Biochemist: The target is an ABM domain-containing protein from Enterococcus: MIIQTVAFIIKKEGKEMFEAKTSKDVTSMLGFSGCLSSECWFTEDKDSCEFMLVSKWENKKDFQNWLKRPEHLQEHRDAHKNKEAKPSVVIEKIRKSYDLSS

The starting design is a 93-residue minibinder: DPYGEIEYIDNAVEFIPVLAEDFSKKQLRYQLIVLQKLLVRSKRVEKQAKRMLKKAKKSKKTEKRILRIAIRQARKLQREIRAVQRRLRRLLQ

In silico complex, binder last:
């Protein structure tokens, strides 16, 4: 059993976009085999917003299968198709994986 | 835009090791070339962010703070790319 965390620290103009994005991510995870829980935590200061996705999975393989889902792979291919970066509101992205110790 | 560059590199670094289980040796060699290009790109964006920070006016506190984060992120990506390269090289052995 594992916990996956992804923190997005974003510029404030991206708040509504990330509310929609993280809601979709949570819904997608909760419908996926091996997902035990998924939720998004929110906090905000004067300069930035933080969205923290926290998900629990039966094992690492099930989480990796969610990452490899056809629609997500297609998004990845499209983003790298021309090798040109698009502007981003993301200031920082922090990913961690934890084994559940208790 | 250093933030866009960082996001582009980060997405690639996240997916390559996940897909590595399914790669042929030919694909592994190709991905090592891609990773080397991403490494150079991450060093370039670090230098860009440092130049922008040096030129930023003292009154731009928020902009300067965000640029320091971008520099830290670019350095983190360089370490992650090197770690992924080491993993892929081991799979080729």
């Amino acid at each position: 059993m594992i916990i996956q965390t992804v923190a997005f620290i974003i510029k404030k103009e991206g708040k509504e976009m990330f509310e929609a994005k993280t809601s979709k991510d949570v819904t997608s995870m909760l419908g996926f085999s091996g997902c035990l829980s998924s939720e998004c935590w929110f906090t905000e200061d004067k300069d930035s917003c933080e969205f923290m996705l926290v998900s629990k999975w039966e094992n690492k393989k099930d989480f990796q299968n969610w990452l490899k889902r056809p629609e997500h792979l297609q998004e990845h291919r499209d983003a790298h198709k021309n090798k040109e970066a698009k502007p981003s509101v993301v200031i920082e992205k922090i990913r961690k994986s934890y084994d559940l110790s208790s | 835009d250093p933030y866009g560059e960082i996001e582009y590199i980060d997405n690639a670094v996240e997916f390559i090791p996940v897909l590595a289980e399914d790669f042929s040796k030919k694909q592994l060699r190709y991905q090592l070339i891609v990773l080397q290009k991403l490494l150079v790109r991450s060093k370039r964006v670090e230098k860009q962010a440092k130049r922008m920070l040096k030129k930023a006016k003292k009154s731009k506190k928020t902009e300067k703070r965000i640029l320091r984060i971008a520099i830290r992120q670019a350095r983190k990506l360089q370490r992650e790319i090197r770690a992924v390269q080491r993993r892929l090289r081991r799979l080729l052995q």

How does it sit on the target?

Structural biologist: Mainly through two of its three helices. On helix 1, Y8 lies against target H80, K83 and A85, while F15, V18 and L19 cover a helical patch that includes target L67, K68, L73 and H76. On helix 3, I66 and I69 meet the target strand at I91, flanked by salt bridges. From helix 2, R41 reaches the backbone of target K83. All structures and outcomes here are computed, with no measurements behind them.

Biochemist: Take that design as the reference. Should I worry about what R41W does to binding?

Structural biologist: Yes, binding is predicted to worsen sharply. Binder R41 donates a hydrogen bond to the backbone of target K83, in a loop. With tryptophan, the binder cannot be placed reliably, so its new contacts are unknown. A rigid ring is probably a poor substitute for arginine's long reach and polar tip.

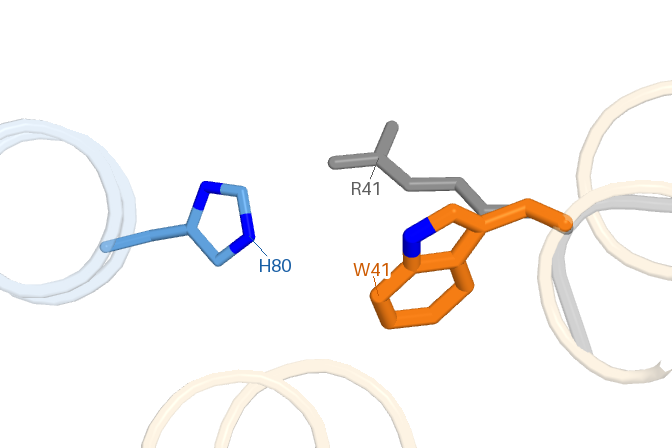
R41W near target H80, with the old binder laid onto the new pose, the old side chain in gray, the new one in orange and the target in blue. In every panel, a dashed line is a polar contact in that particular model; the text counts only contacts that most of the models share.

Biochemist: Would ordering G4I+E7S give me a better binder?

Structural biologist: No, it is predicted to be worse. On helix 1, isoleucine rests against target K83, P87 and S88, a loop that glycine only grazes. Serine, however, loses the hydrogen bond and packing that binder E7 has with target S88, and binder D1 also lets go of that residue. Those losses may outweigh the new packing, though either mutation could be responsible.

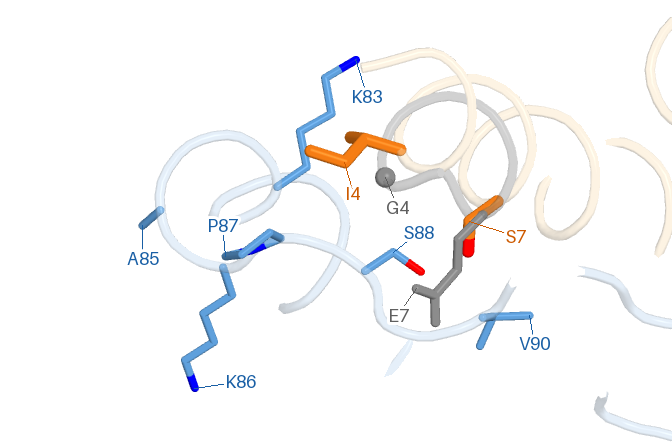
G4I+E7S beside target K83, P87 and S88.

Biochemist: Is binding better after E21D+K55N, or not?

Structural biologist: Better, by prediction, so this becomes the reference. The shorter aspartate on helix 1 gives up a salt bridge to target K61, and binder position 55 has no lasting target contact either way. Elsewhere, binder Y8 and N11 gain backbone hydrogen bonds with target H80 and H76, respectively. Helix 1 may settle differently, but contacts at the mutated positions don't explain the gain.

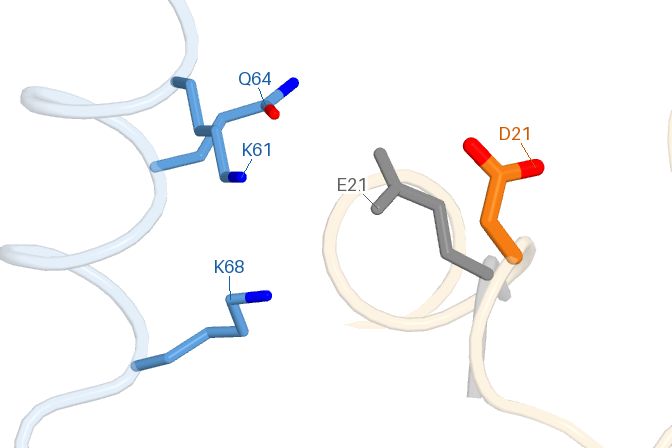
E21D with target K61, Q64 and K68.

Biochemist: What's the likely effect of D1Y+F15T?

Structural biologist: A large predicted loss in binding. Binder F15 nestles among target L67, H72, L73 and H76, whereas threonine merely brushes H76. At the binder's tip, tyrosine keeps contact with target P87 but drops the hydrogen bond to the S88 backbone. I suspect the missing phenyl ring, although the two effects aren't separated.

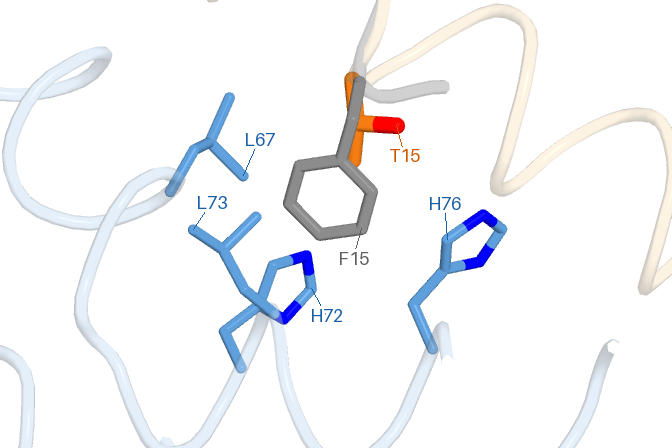
F15T facing target L67, H72, L73 and H76.

Biochemist: How does the A12T candidate bind compared with the reference?

Structural biologist: More weakly, as modelled. Binder A12 sits against target H80 and shares a backbone hydrogen bond with it. Threonine loses both contacts and only skims target H76, while binder Y8 also comes away from H80. Threonine branches close to the backbone, which may suit this stretch of helix 1 poorly.

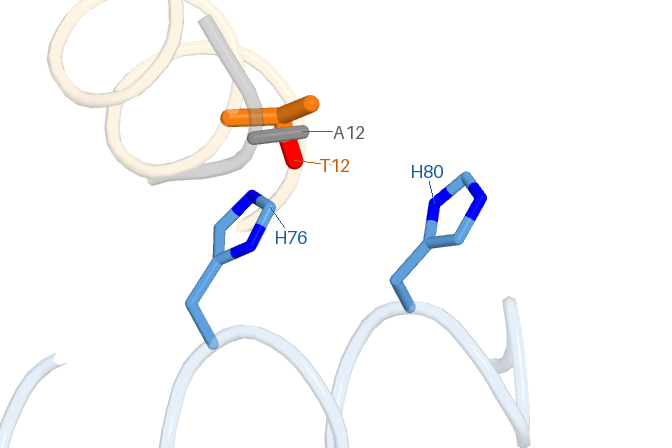
A12T near target H76 and H80.

Biochemist: Should I be concerned about R41A?

Structural biologist: Yes, predicted binding falls steeply. Alanine cannot reach the backbone of target K83, and binder E7 and Y8 lose some packing along the same loop. Since a small replacement fares as badly as a bulky one, the likely problem is the absence of arginine, which may hold that loop against the binder.

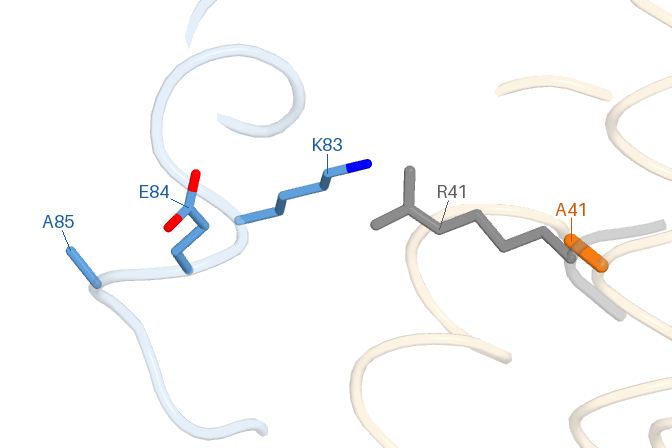
R41A beside target K83, E84 and A85.

Biochemist: Would A12Q+Q31Y be a better binder to order?

Structural biologist: No, an equivalent one is predicted, and the reference stays. Glutamine exchanges alanine's close fit on target H80 for glancing contacts with H76, A79 and H80. Binder position 31 makes no steady contact before or after, but neighbouring Y30 gains a hydrogen bond to target H80, perhaps compensating. In this pairing, at least, position 12 tolerates a longer side chain.

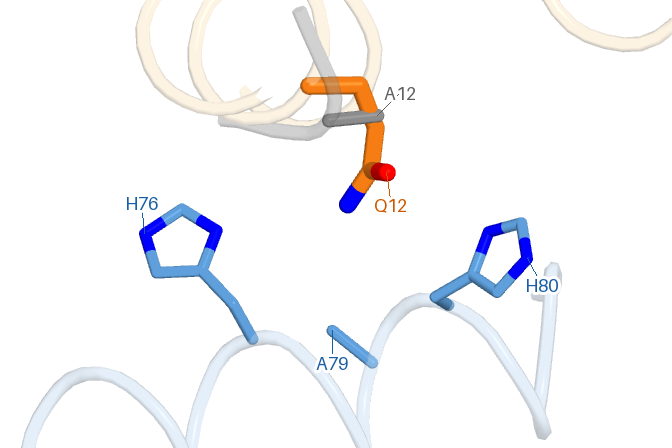
A12Q with target H76, A79 and H80.

Biochemist: Does F15N+I69N improve binding, or not?

Structural biologist: No, it is predicted to be far worse. Asparagine at binder position 15 leaves the helical patch with only a faint touch on target H72. On helix 3, packing against target I91 and E92 gives way to a hydrogen bond with the I91 backbone. Both mutations remove nonpolar surface, and the new bond apparently cannot make up for it.

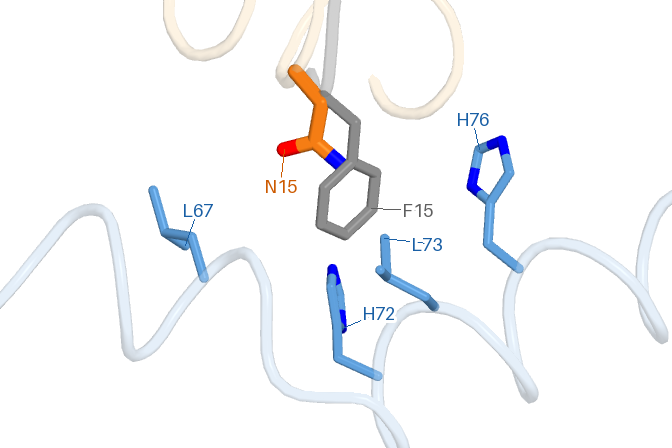
F15N opposite target L67, H72, L73 and H76.

Biochemist: What should I expect from E7W?

Structural biologist: The prediction is a loss in binding. Tryptophan spreads across target F8, S88, V90 and K93, but lacks glutamate's hydrogen bond to S88. Farther along helix 1, F15 loses target L67 and V18 loses target Q64. The missing bond, a shifted helix, or both may cost more than the ring gains.

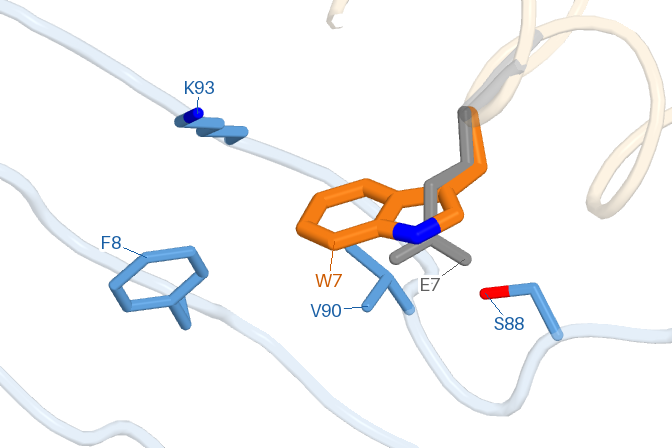
E7W among target F8, S88, V90 and K93.

Biochemist: Describe how D1G+R65N binds relative to the reference.

Structural biologist: Much more weakly, according to the prediction. Binder D1 touches target P87 and bonds to the S88 backbone, while R65 on helix 3 forms a salt bridge with target D47. Neither replacement keeps a steady contact. Two separate polar attachments disappear together, so I can't apportion the damage.

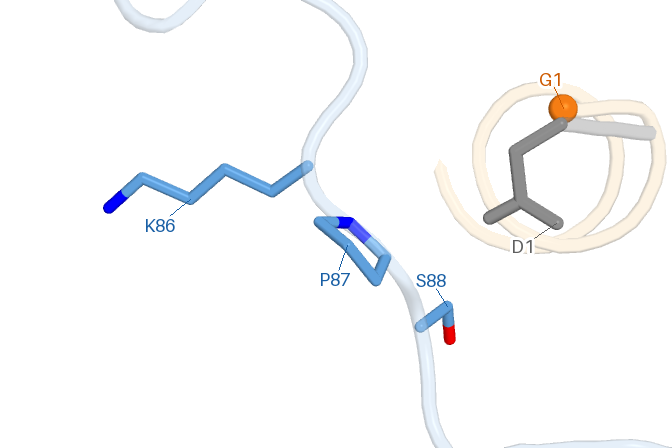
D1G beside target K86, P87 and S88.

Biochemist: Is L19M+I66F anything to worry about?

Structural biologist: No, it is predicted to enhance binding, and it becomes the reference. Methionine keeps leucine's contact with target K68 and adds L73. On helix 3, isoleucine meets only target I91, whereas phenylalanine also reaches K11 and D47, plausibly covering more of that surface. Binder Y30 also engages target H80 as Y8 leaves it. This pair alone can't show which mutation helps.

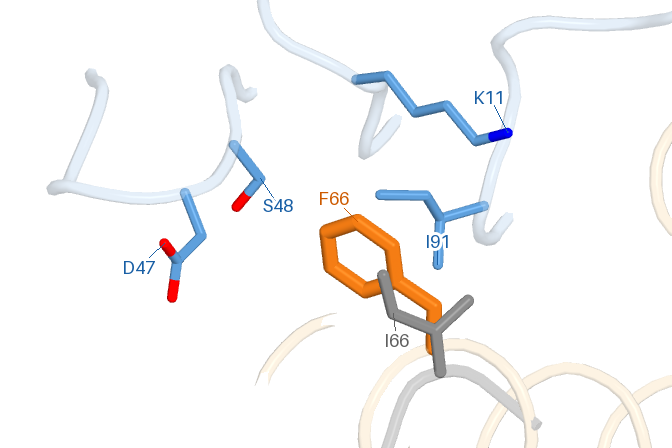
I66F with target K11, D47, S48 and I91.

Biochemist: Would I get a better binder by ordering D1V+F15H?

Structural biologist: No, a far worse one is predicted. Valine loses the contacts with target P87 and S88. Histidine touches and hydrogen bonds to target H72, but abandons L73 and H76, where phenylalanine sits in this reference. A polar ring may be no substitute there, though the change at the binder's tip could contribute too.

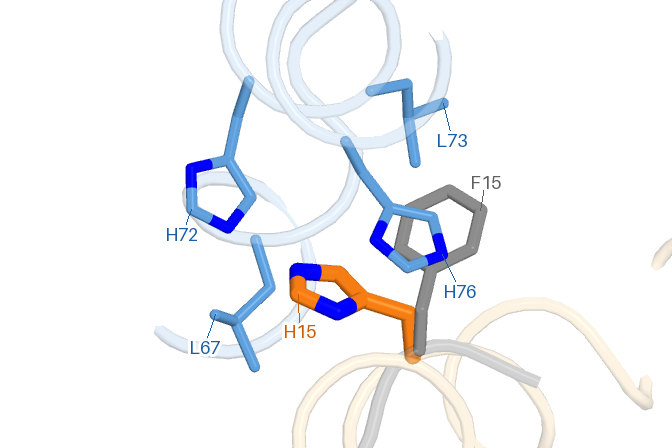
F15H near target L67, H72, L73 and H76.

Biochemist: Is binding better after reverting with M19L?

Structural biologist: Not better; it is computed to be about the same. Either side chain lies against target K68 and L73. That points to I66F as the source of the previous gain. Binder Y30 also loses target H80 here without evident cost. The reference keeps M19.

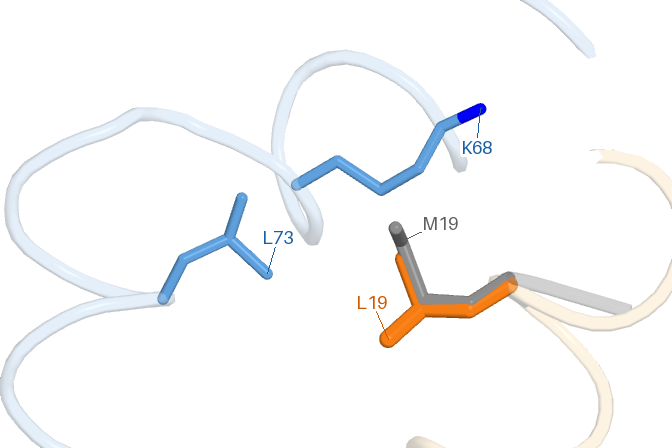
M19L against target K68 and L73.

Biochemist: What's the likely effect of Y30L+I69Y?

Structural biologist: A drop in predicted binding. Leucine on helix 2 loses tyrosine's hydrogen bond and packing with target H80. Tyrosine at binder position 69 keeps target I91 but loses E92. Because the Y30 contact seems dispensable in M19L, I lean toward a poorer fit on the strand, but that is an inference.

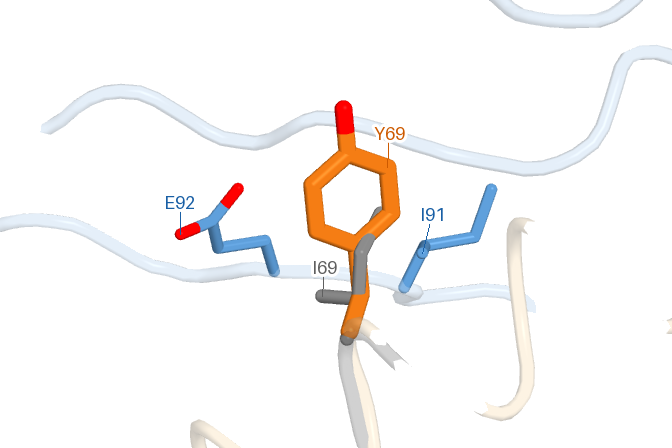
I69Y beside target I91 and E92.

Biochemist: How does F15G+F66I compare with the reference?

Structural biologist: It is modelled as binding far more weakly. Glycine offers nothing to target L73 and H76, and may also loosen helix 1. Isoleucine at binder position 66 retreats from target K11 and D47 to I91 alone. The candidate thus loses aromatic packing on both main helices at once.

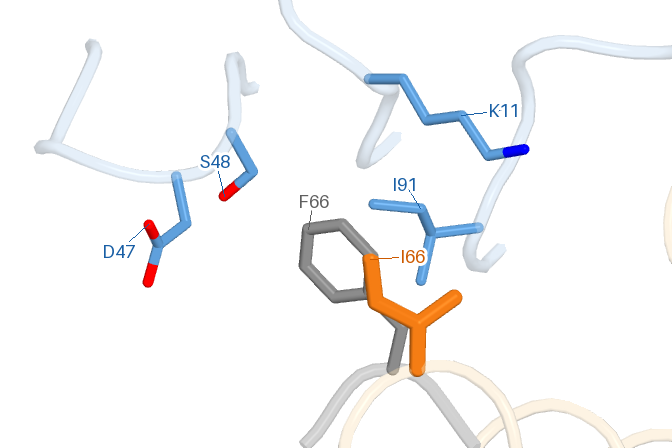
F66I with target K11, D47, S48 and I91.

Biochemist: Should P17A worry me?

Structural biologist: No, binding is predicted to improve, making this the new reference. Neither residue has a steady target contact. Binder Y8 regains target E84, while binder E14 loses its salt bridge to target K93, so the contacts offer no clear explanation. Proline lacks the backbone NH that a helix needs for hydrogen bonding, and alanine probably makes helix 1 more regular beside F15 and V18.

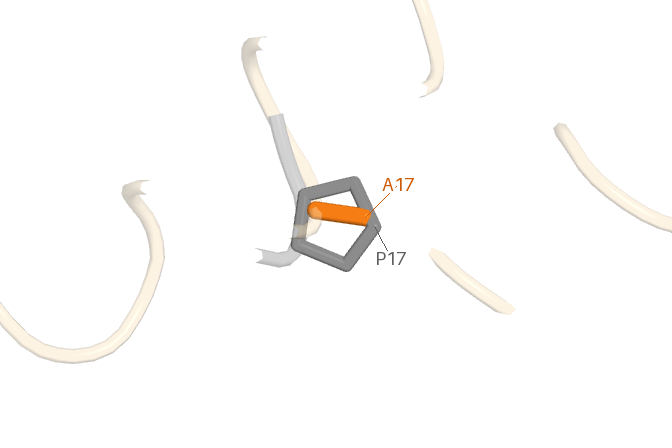
P17A on the binder, with no target residue near enough to draw.

Biochemist: Would ordering F15Q+V18W improve on what I have now?

Structural biologist: No, a worse binder is expected. Glutamine keeps target H76 and bonds to H80, but loses L73. Tryptophan retains valine's contact with target L67 and trades K68 for H72 and H76. Its ring may partly cover for the missing phenylalanine, which would fit a milder loss than in the other F15 candidates.

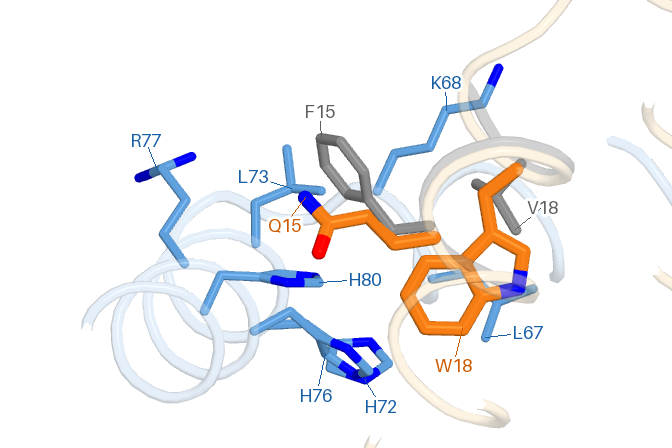
F15Q+V18W facing target L67, H72, L73, H76 and H80.

Biochemist: Is binding better with G4E+R41Y, or not?

Structural biologist: No, the prediction is much worse. Glutamate, like glycine, only grazes the target loop around K86. Tyrosine loses arginine's bond to the target K83 backbone, and binder D1 detaches from target P87 and S88. This matches the other R41 replacements, though G4E may add to the harm.

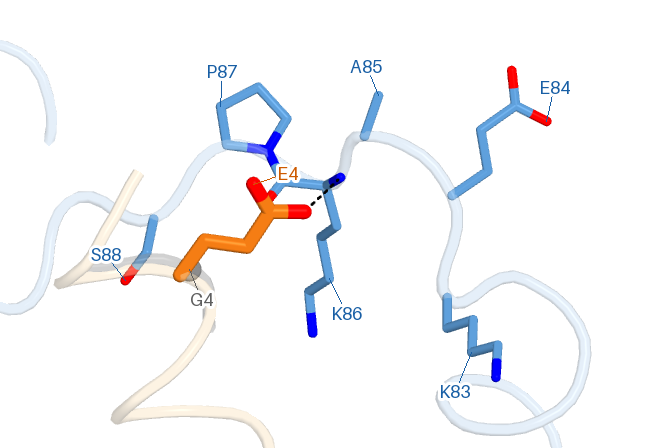
G4E along the target loop from K83 to S88.

Biochemist: What is Y8T+I69Y likely to do?

Structural biologist: It is predicted to weaken binding. Binder Y8 spans target H80, K83, E84 and A85, whereas threonine scarcely reaches A79 and A85. Binder R41 shifts its backbone bond from target K83 to H80, and tyrosine at position 69 again misses target E92. Either mutation could account for the loss.

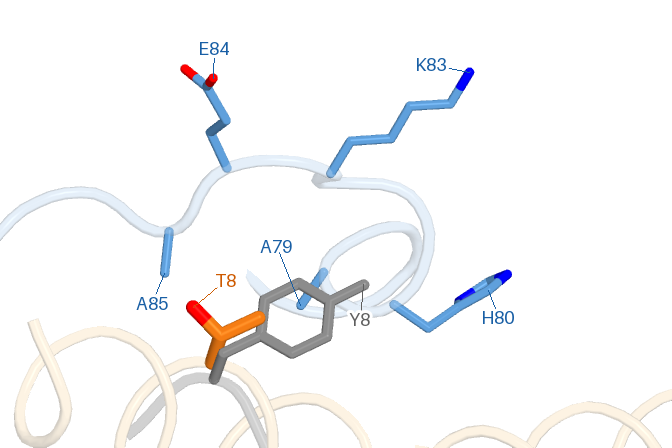
Y8T near target A79, H80, K83, E84 and A85.

Biochemist: Which design comes out best overall?

Structural biologist: The one carrying P17A+L19M+E21D+K55N+I66F, predicted to bind far better than the start, with a confidently modelled interface: DPYGEIEYIDNAVEFIAVMADDFSKKQLRYQLIVLQKLLVRSKRVEKQAKRMLKNAKKSKKTEKRFLRIAIRQARKLQREIRAVQRRLRRLLQ

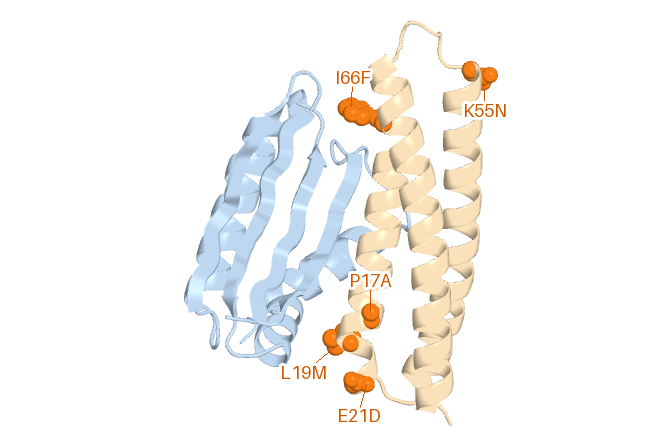
The final complex, with the target in pale blue, the binder in pale orange and side chains that differ from the start as orange spheres.

Biochemist: So what does this target want from a binder?

Structural biologist: The predictions favor arginine at binder position 41, reaching the target K83 backbone, and phenylalanine at 15, against target L73 and H76. The case for R41 includes single mutations, whereas F15 always changes with a partner. They also favor phenylalanine at 66 over target I91 and D47, alanine over proline at 17, and either leucine or methionine at 19.

Around those, they favor keeping binder E7 bonded to target S88. With evidence only from paired mutations, they also support D1 and Y8 along that target loop, R65 opposite target D47, and I69 on the strand. What they discourage is threonine at 12, small or polar replacements for F15, and trading a well-placed polar contact for bulk, even when the larger side chain touches more of the target.